# Reshaping a minibinder for a bacterial response regulator

The target, a response regulator from Gammaproteobacteria, or possibly one domain of it: MSEHTDILSDAERAALAAVSAPPPARPVVLVVDDNPVNSEALMLYLKSKGIDGMTADGAQEALFKLHWEPRIALMITDLRMQPEDGLYLIHKVREMQEADRAALSIIVVSGDTDVKEAVDVMHLGVVDFLLKPVDLAKLLELVKRELKLA

The starting design, a 63-residue minibinder: SEEALRRIYKKFAKKHGVEFDEDTFQAFVRVMRRVPEARERPEKAFLELASYPKSIIRSFLRQ

The site has two main parts. Near the target's N-terminus, Ile7, Leu8, Glu12 and Leu16 lead toward a proline-rich loop. Further along, a helix presents Glu61, Phe64, Lys65, His67 and Trp68. Every structure and binding effect we discuss is computed, and none is measured.

Mutations always refer to the binder, and each design is built on the running best and compared with it.

## 1. E43L

We begin with E43L, and the predicted effect is neutral. In the binder's fourth helix, Glu43 only grazes target Thr5, and leucine only grazes target Glu3. The position seems too peripheral for the loss of charge to matter, so we keep the starting design.

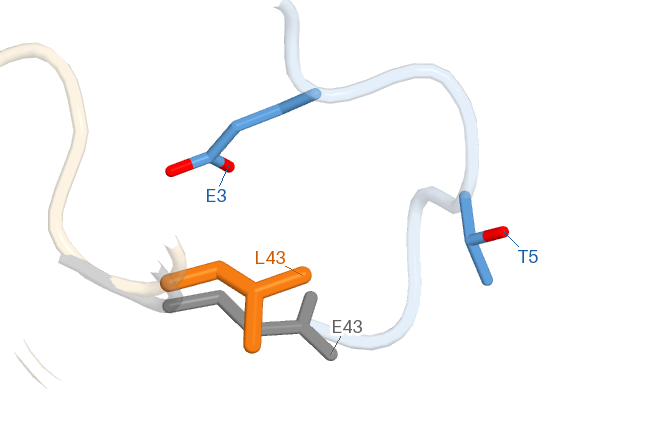
E43L beside target Glu3 and Thr5, with the old side chain in gray, the new one in orange and target residues in blue. In every panel, a dashed line is a polar contact in that particular model; the description keeps to bonds found in a majority of the models.

## 2. E48D and F60Y

With E48D and F60Y, the modelled interface deteriorates. In helix 4, Glu48 hydrogen-bonds to target His67 and rests against Trp68, while the shorter aspartate just brushes Trp68. In helix 5, Phe60 lies against target Phe64, Lys65 and Trp68. Tyrosine adds a hydrogen bond to the Trp68 backbone but loses Lys65. Either mutation could be responsible, and we keep neither.

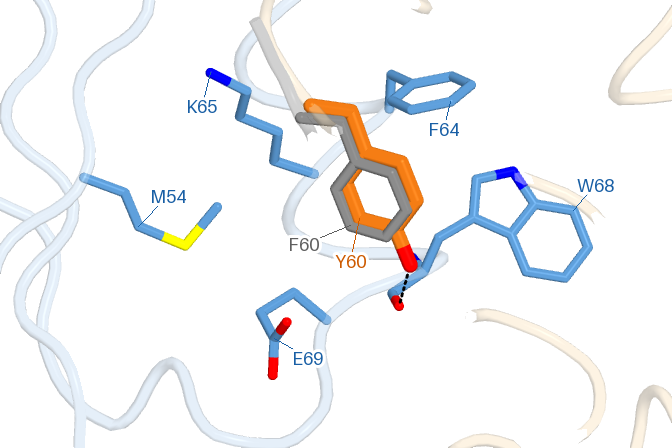
F60Y with target Phe64, Lys65 and Trp68.

## 3. V35S and E37D

The design carrying V35S and E37D is predicted to bind worse. Binder Val35, in a loop, touches target Trp68 and Pro70, whereas serine makes no lasting contact. Asp37, like the glutamate before it, sits near the similarly charged target Glu98. Binder Arg34 also leaves target Pro22. Lost packing is a plausible cause, and we drop the pair.

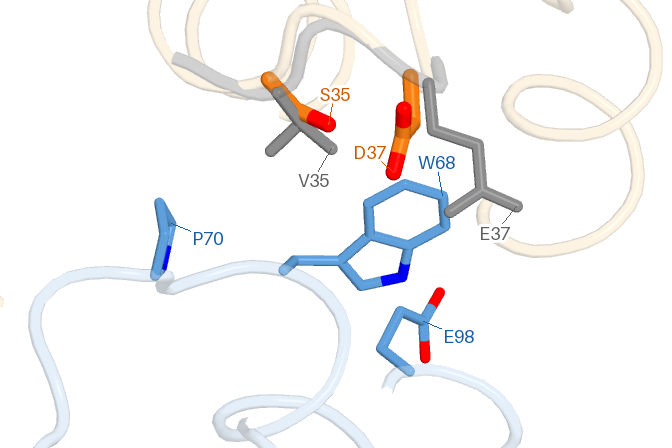
V35S and E37D with target Trp68, Pro70 and Glu98.

## 4. F60I

F60I alone scores far below the running best. The binder can no longer be placed reliably, so we have no new contacts to read. Isoleucine is hydrophobic too, but smaller and branched, and probably cannot replace a flat ring against target Phe64, Lys65 and Trp68. Phe60 stays.

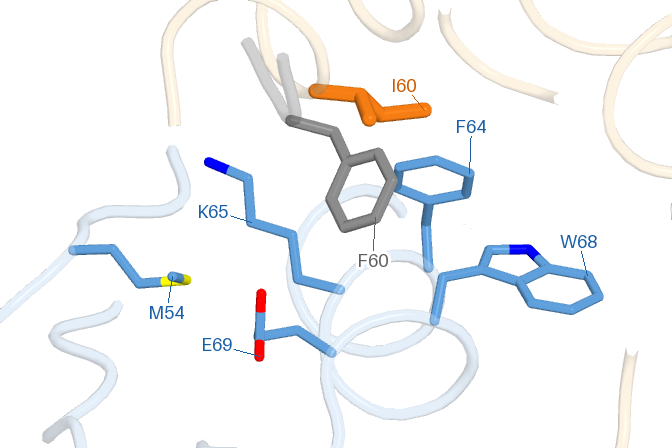
F60I with target Phe64, Lys65 and Trp68.

## 5. F12L and Q63N

Next come F12L and Q63N, and predicted binding is much weaker. Before the change, Phe12 in helix 1 covers target Ile7 and Leu8, while the binder's terminal Gln63 touches target Met54 and hydrogen-bonds to Thr55 and Lys65. Both replacements are smaller and may fall short of these partners, but the binding mode is too uncertain to tell. We discard both.

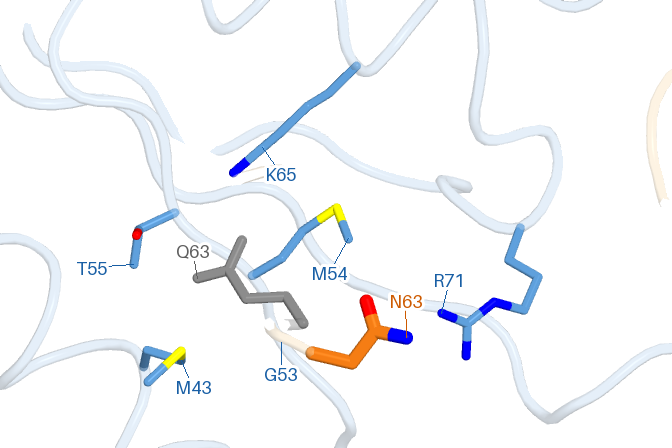
Q63N with target Met54, Thr55 and Lys65.

## 6. V35N and I56H

With V35N and I56H, the modelled interface improves greatly. Binder Asn35 gives up valine's contact with target Pro70, but stays against Trp68 and hydrogen-bonds to its backbone. In helix 5, His56 keeps isoleucine's contacts with target Glu61 and Phe64, trading Gln60 for a hydrogen bond to Asp57.

Elsewhere, binder Ala38 joins target Trp68, while binder Leu49 and Ile57 lose Trp68 and Phe64, respectively. Both new side chains add a hydrogen bond while retaining some packing, which may explain the gain, though we cannot divide the credit. This becomes the running best.

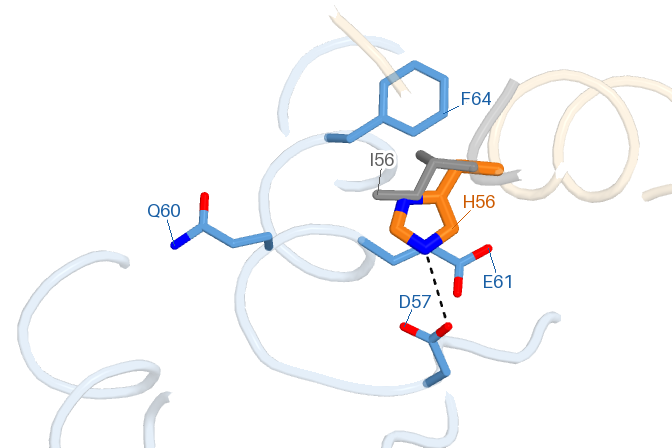
I56H with target Asp57, Gln60, Glu61 and Phe64.

## 7. F12K and R39S

The predicted effect of F12K with R39S is strongly negative. Binder Lys12 forms a salt bridge with target Glu12 but abandons Ile7 and Leu8. In helix 3, Ser39 loses arginine's contact with target Val19. Helix 1 contacts also shift, and binder Lys11 loses its hydrogen bond to the target's Ile7 backbone. The new charge pair apparently cannot repay these losses, so we keep neither mutation.

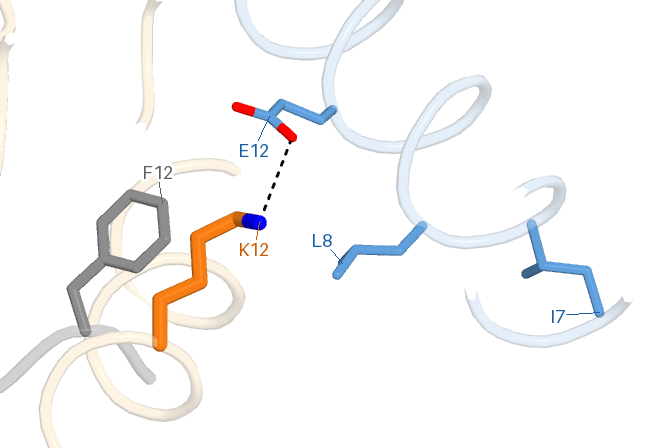
F12K with target Ile7, Leu8 and Glu12.

## 8. R33Q and F60Q

R33Q and F60Q together are predicted to bind much worse. In helix 2, Gln33 touches target Val19 just as arginine does. Binder Gln60 still reaches target Phe64 and Lys65 but misses Trp68, and binder His56 comes away from Phe64. Given the isoleucine result, the missing ring is the likelier cause. The running best stands.

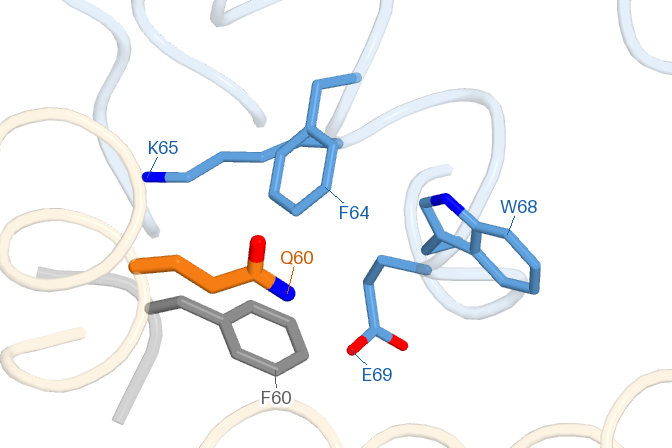
F60Q with target Phe64, Lys65 and Trp68.

## 9. E40L and F60E

Combining E40L with F60E gives a design that scores far below the running best. No dependable arrangement of the complex emerges. Binder Glu40 has only a glancing contact with target Arg13 to lose, so suspicion falls on position 60, where a charge replaces a ring lying among target aromatics. We set both aside.

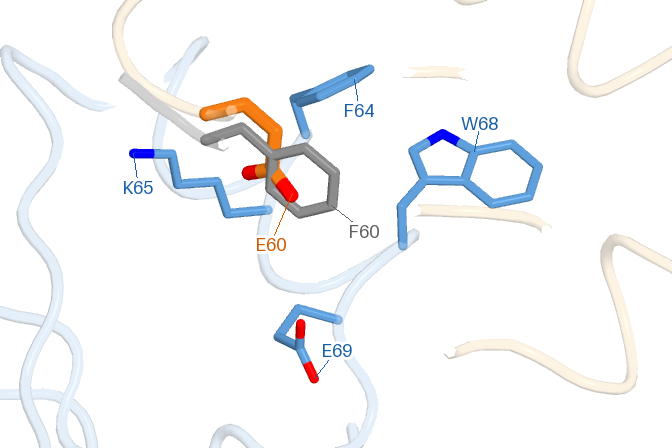
F60E with target Phe64, Lys65 and Trp68.

## 10. R33L and R39F

Under R33L and R39F, the modelled interface deteriorates sharply. Both binder arginines rest against target Val19. Leucine only skims Val19, Ala21 and Pro22, and phenylalanine skims Leu16 and Ser20. Binder Met32 also loses target Leu16. Hydrophobicity presumably helps little unless the shapes fit, and we keep the arginines.

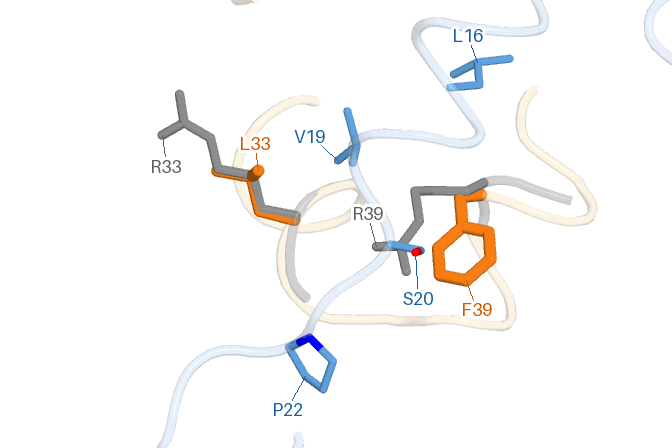
R33L and R39F with target Leu16, Val19, Ser20 and Pro22.

## 11. V31F

For V31F alone, predicted binding is far weaker. In helix 2, both valine and phenylalanine touch target Trp68, but with the larger residue, binder Asn35 and Ala38 lose their packing against it. Binder Gln63 also loses a hydrogen bond to target Arg71. The ring likely crowds its neighbours out, so Val31 stays.

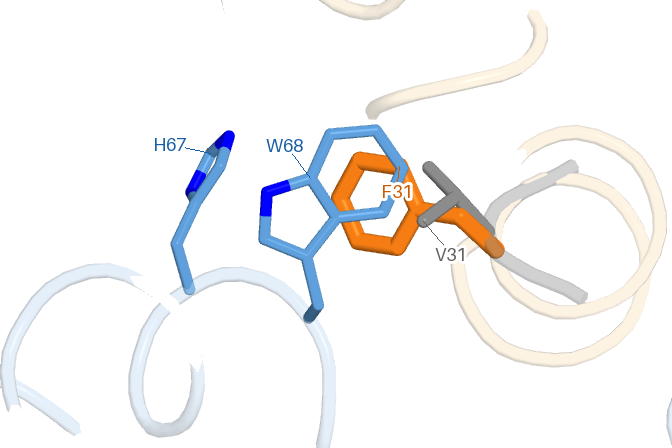
V31F with target His67 and Trp68.

## 12. I8F and R30K

The pair I8F and R30K has a large negative predicted effect. Binder Ile8 nestles among target Leu8, Glu12 and Leu16, and phenylalanine exchanges Leu8 for Ala15. Binder Phe12 loses target Leu8 too, and Met32 loses Leu16. Binder Lys30 avoids arginine's close approach to the positive target Arg71 but hardly reaches Glu69. Extra bulk may disturb helix 1, although neither mutation is isolated. We drop both.

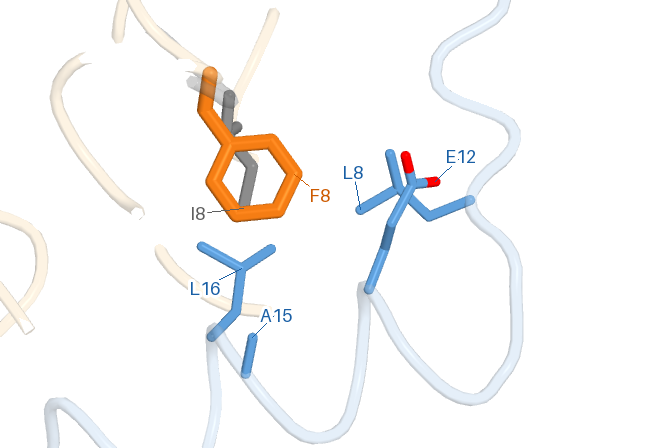
I8F with target Leu8, Glu12, Ala15 and Leu16.

## 13. E48D

Now E48D appears alone, and it is predicted to bind better. The binder's hydrogen bond moves from target His67 to Trp68, packing against Trp68 persists, and binder Ile57 regains target Phe64. The shorter side chain seems well placed to accept a bond from the indole NH.

This makes F60Y the likelier problem in design 2, although the background now includes Asn35 and His56. We carry Asp48 into the running best.

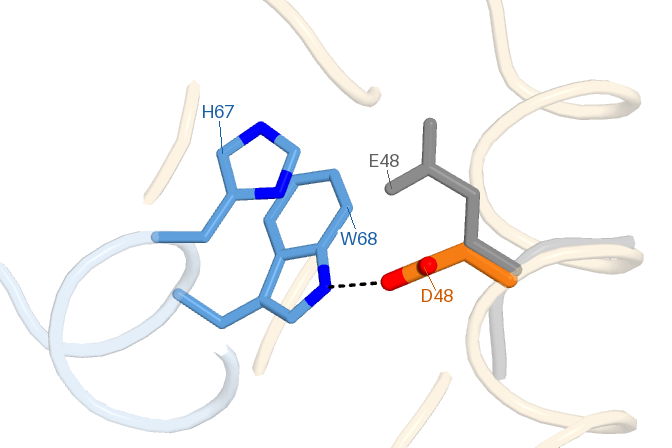
E48D with target His67 and Trp68.

## 14. P42A and F60Q

With P42A and F60Q, predicted binding falls steeply. The mutations remove a helix 4 proline that touches target Leu16 and, again, the ring that meets Phe64, Lys65 and Trp68. The placement is too uncertain to show what the replacements do. The result fits a need for Phe60 but says little about alanine, and we keep neither.

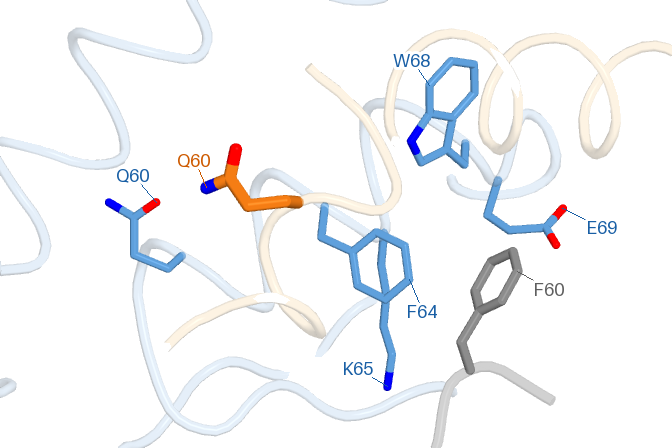
F60Q laid onto the earlier design's pose, with target Phe64, Lys65 and Trp68.

## 15. M32A and R34Y

The modelled interface improves with M32A and R34Y, both in helix 2. Binder Arg34 touches target Pro22 and Pro70 and pairs with Glu69, but lies near the positive Arg71. Tyrosine gives up both charge interactions and spreads across Ala21, Pro22, Pro23, Pro24 and Pro70. Binder Ala32 retains only a trace of methionine's contact with target Leu16.

Meanwhile, binder Arg33 forms a backbone-to-backbone hydrogen bond with target Ala21, and binder Glu37 bonds to His67. Aromatic rings stack well on prolines, and alanine may make room, but we cannot separate their effects. Both enter the running best.

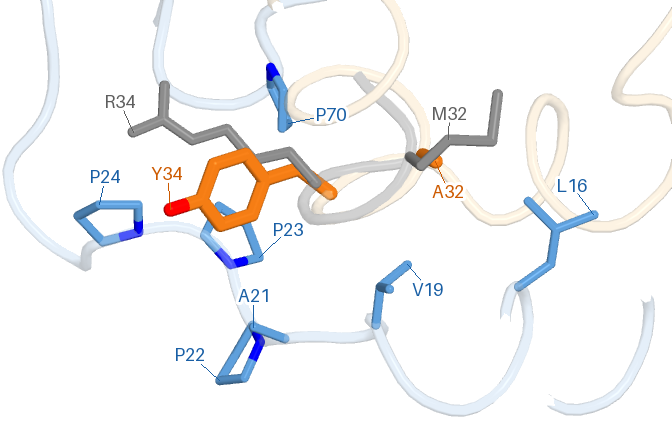
R34Y and M32A with target Leu16, Val19, Ala21, Pro22 to Pro24, and Pro70.

## 16. R30F and E40D

R30F with E40D scores below the running best. Binder Arg30, though near target Arg71, now forms a salt bridge with Glu69, which phenylalanine can only lean against. Binder Asp40 grazes target Arg13, where glutamate has no stable partner, and binder Gln63 loses its bond to Arg71. The missing salt bridge is a plausible cause, and we drop the pair.

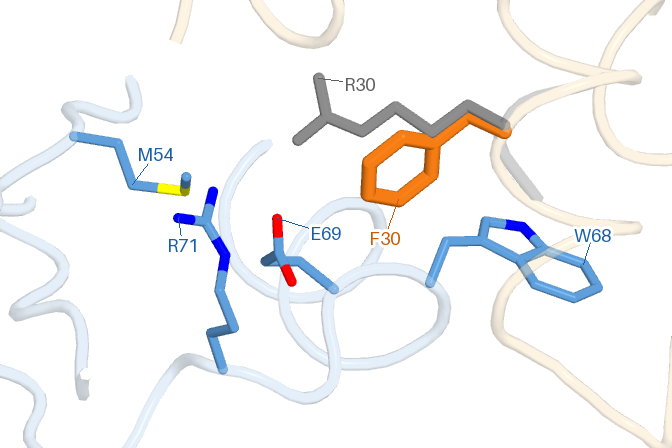
R30F with target Trp68, Glu69 and Arg71.

## What this target wants

The overall best is design 15, which carries M32A, R34Y, V35N, E48D and I56H. It has a confidently modelled interface and is predicted to bind far better than the start.

Its sequence: SEEALRRIYKKFAKKHGVEFDEDTFQAFVRVARYNPEARERPEKAFLDLASYPKSHIRSFLRQ

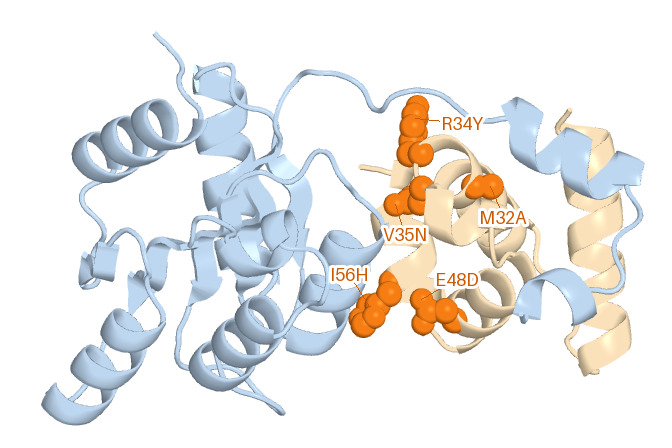
The whole final complex, with the target in pale blue, the binder in pale orange and side chains that differ from the start as orange spheres.

The predictions favor a close fit around target Trp68: a compact Val31, small Ala38 and Ala45, and short hydrogen-bonding side chains at binder positions 35 and 48. They favor keeping Phe60 against target Phe64, Lys65 and Trp68, since every design that replaces it fares worse, even with tyrosine.

Around that centre, with evidence from paired mutations, they favor binder His56 beside target Asp57, Tyr34 on the prolines together with a small residue at 32, and Arg30 at target Glu69. They also favor leaving binder Ile8 and Phe12 on the hydrophobic N-terminal patch, and Gln63 at target Thr55 and Lys65.

In these models, the things to avoid are bulk at binder position 31, polar groups that cost hydrophobic packing, and hydrophobic side chains that only skim the surface.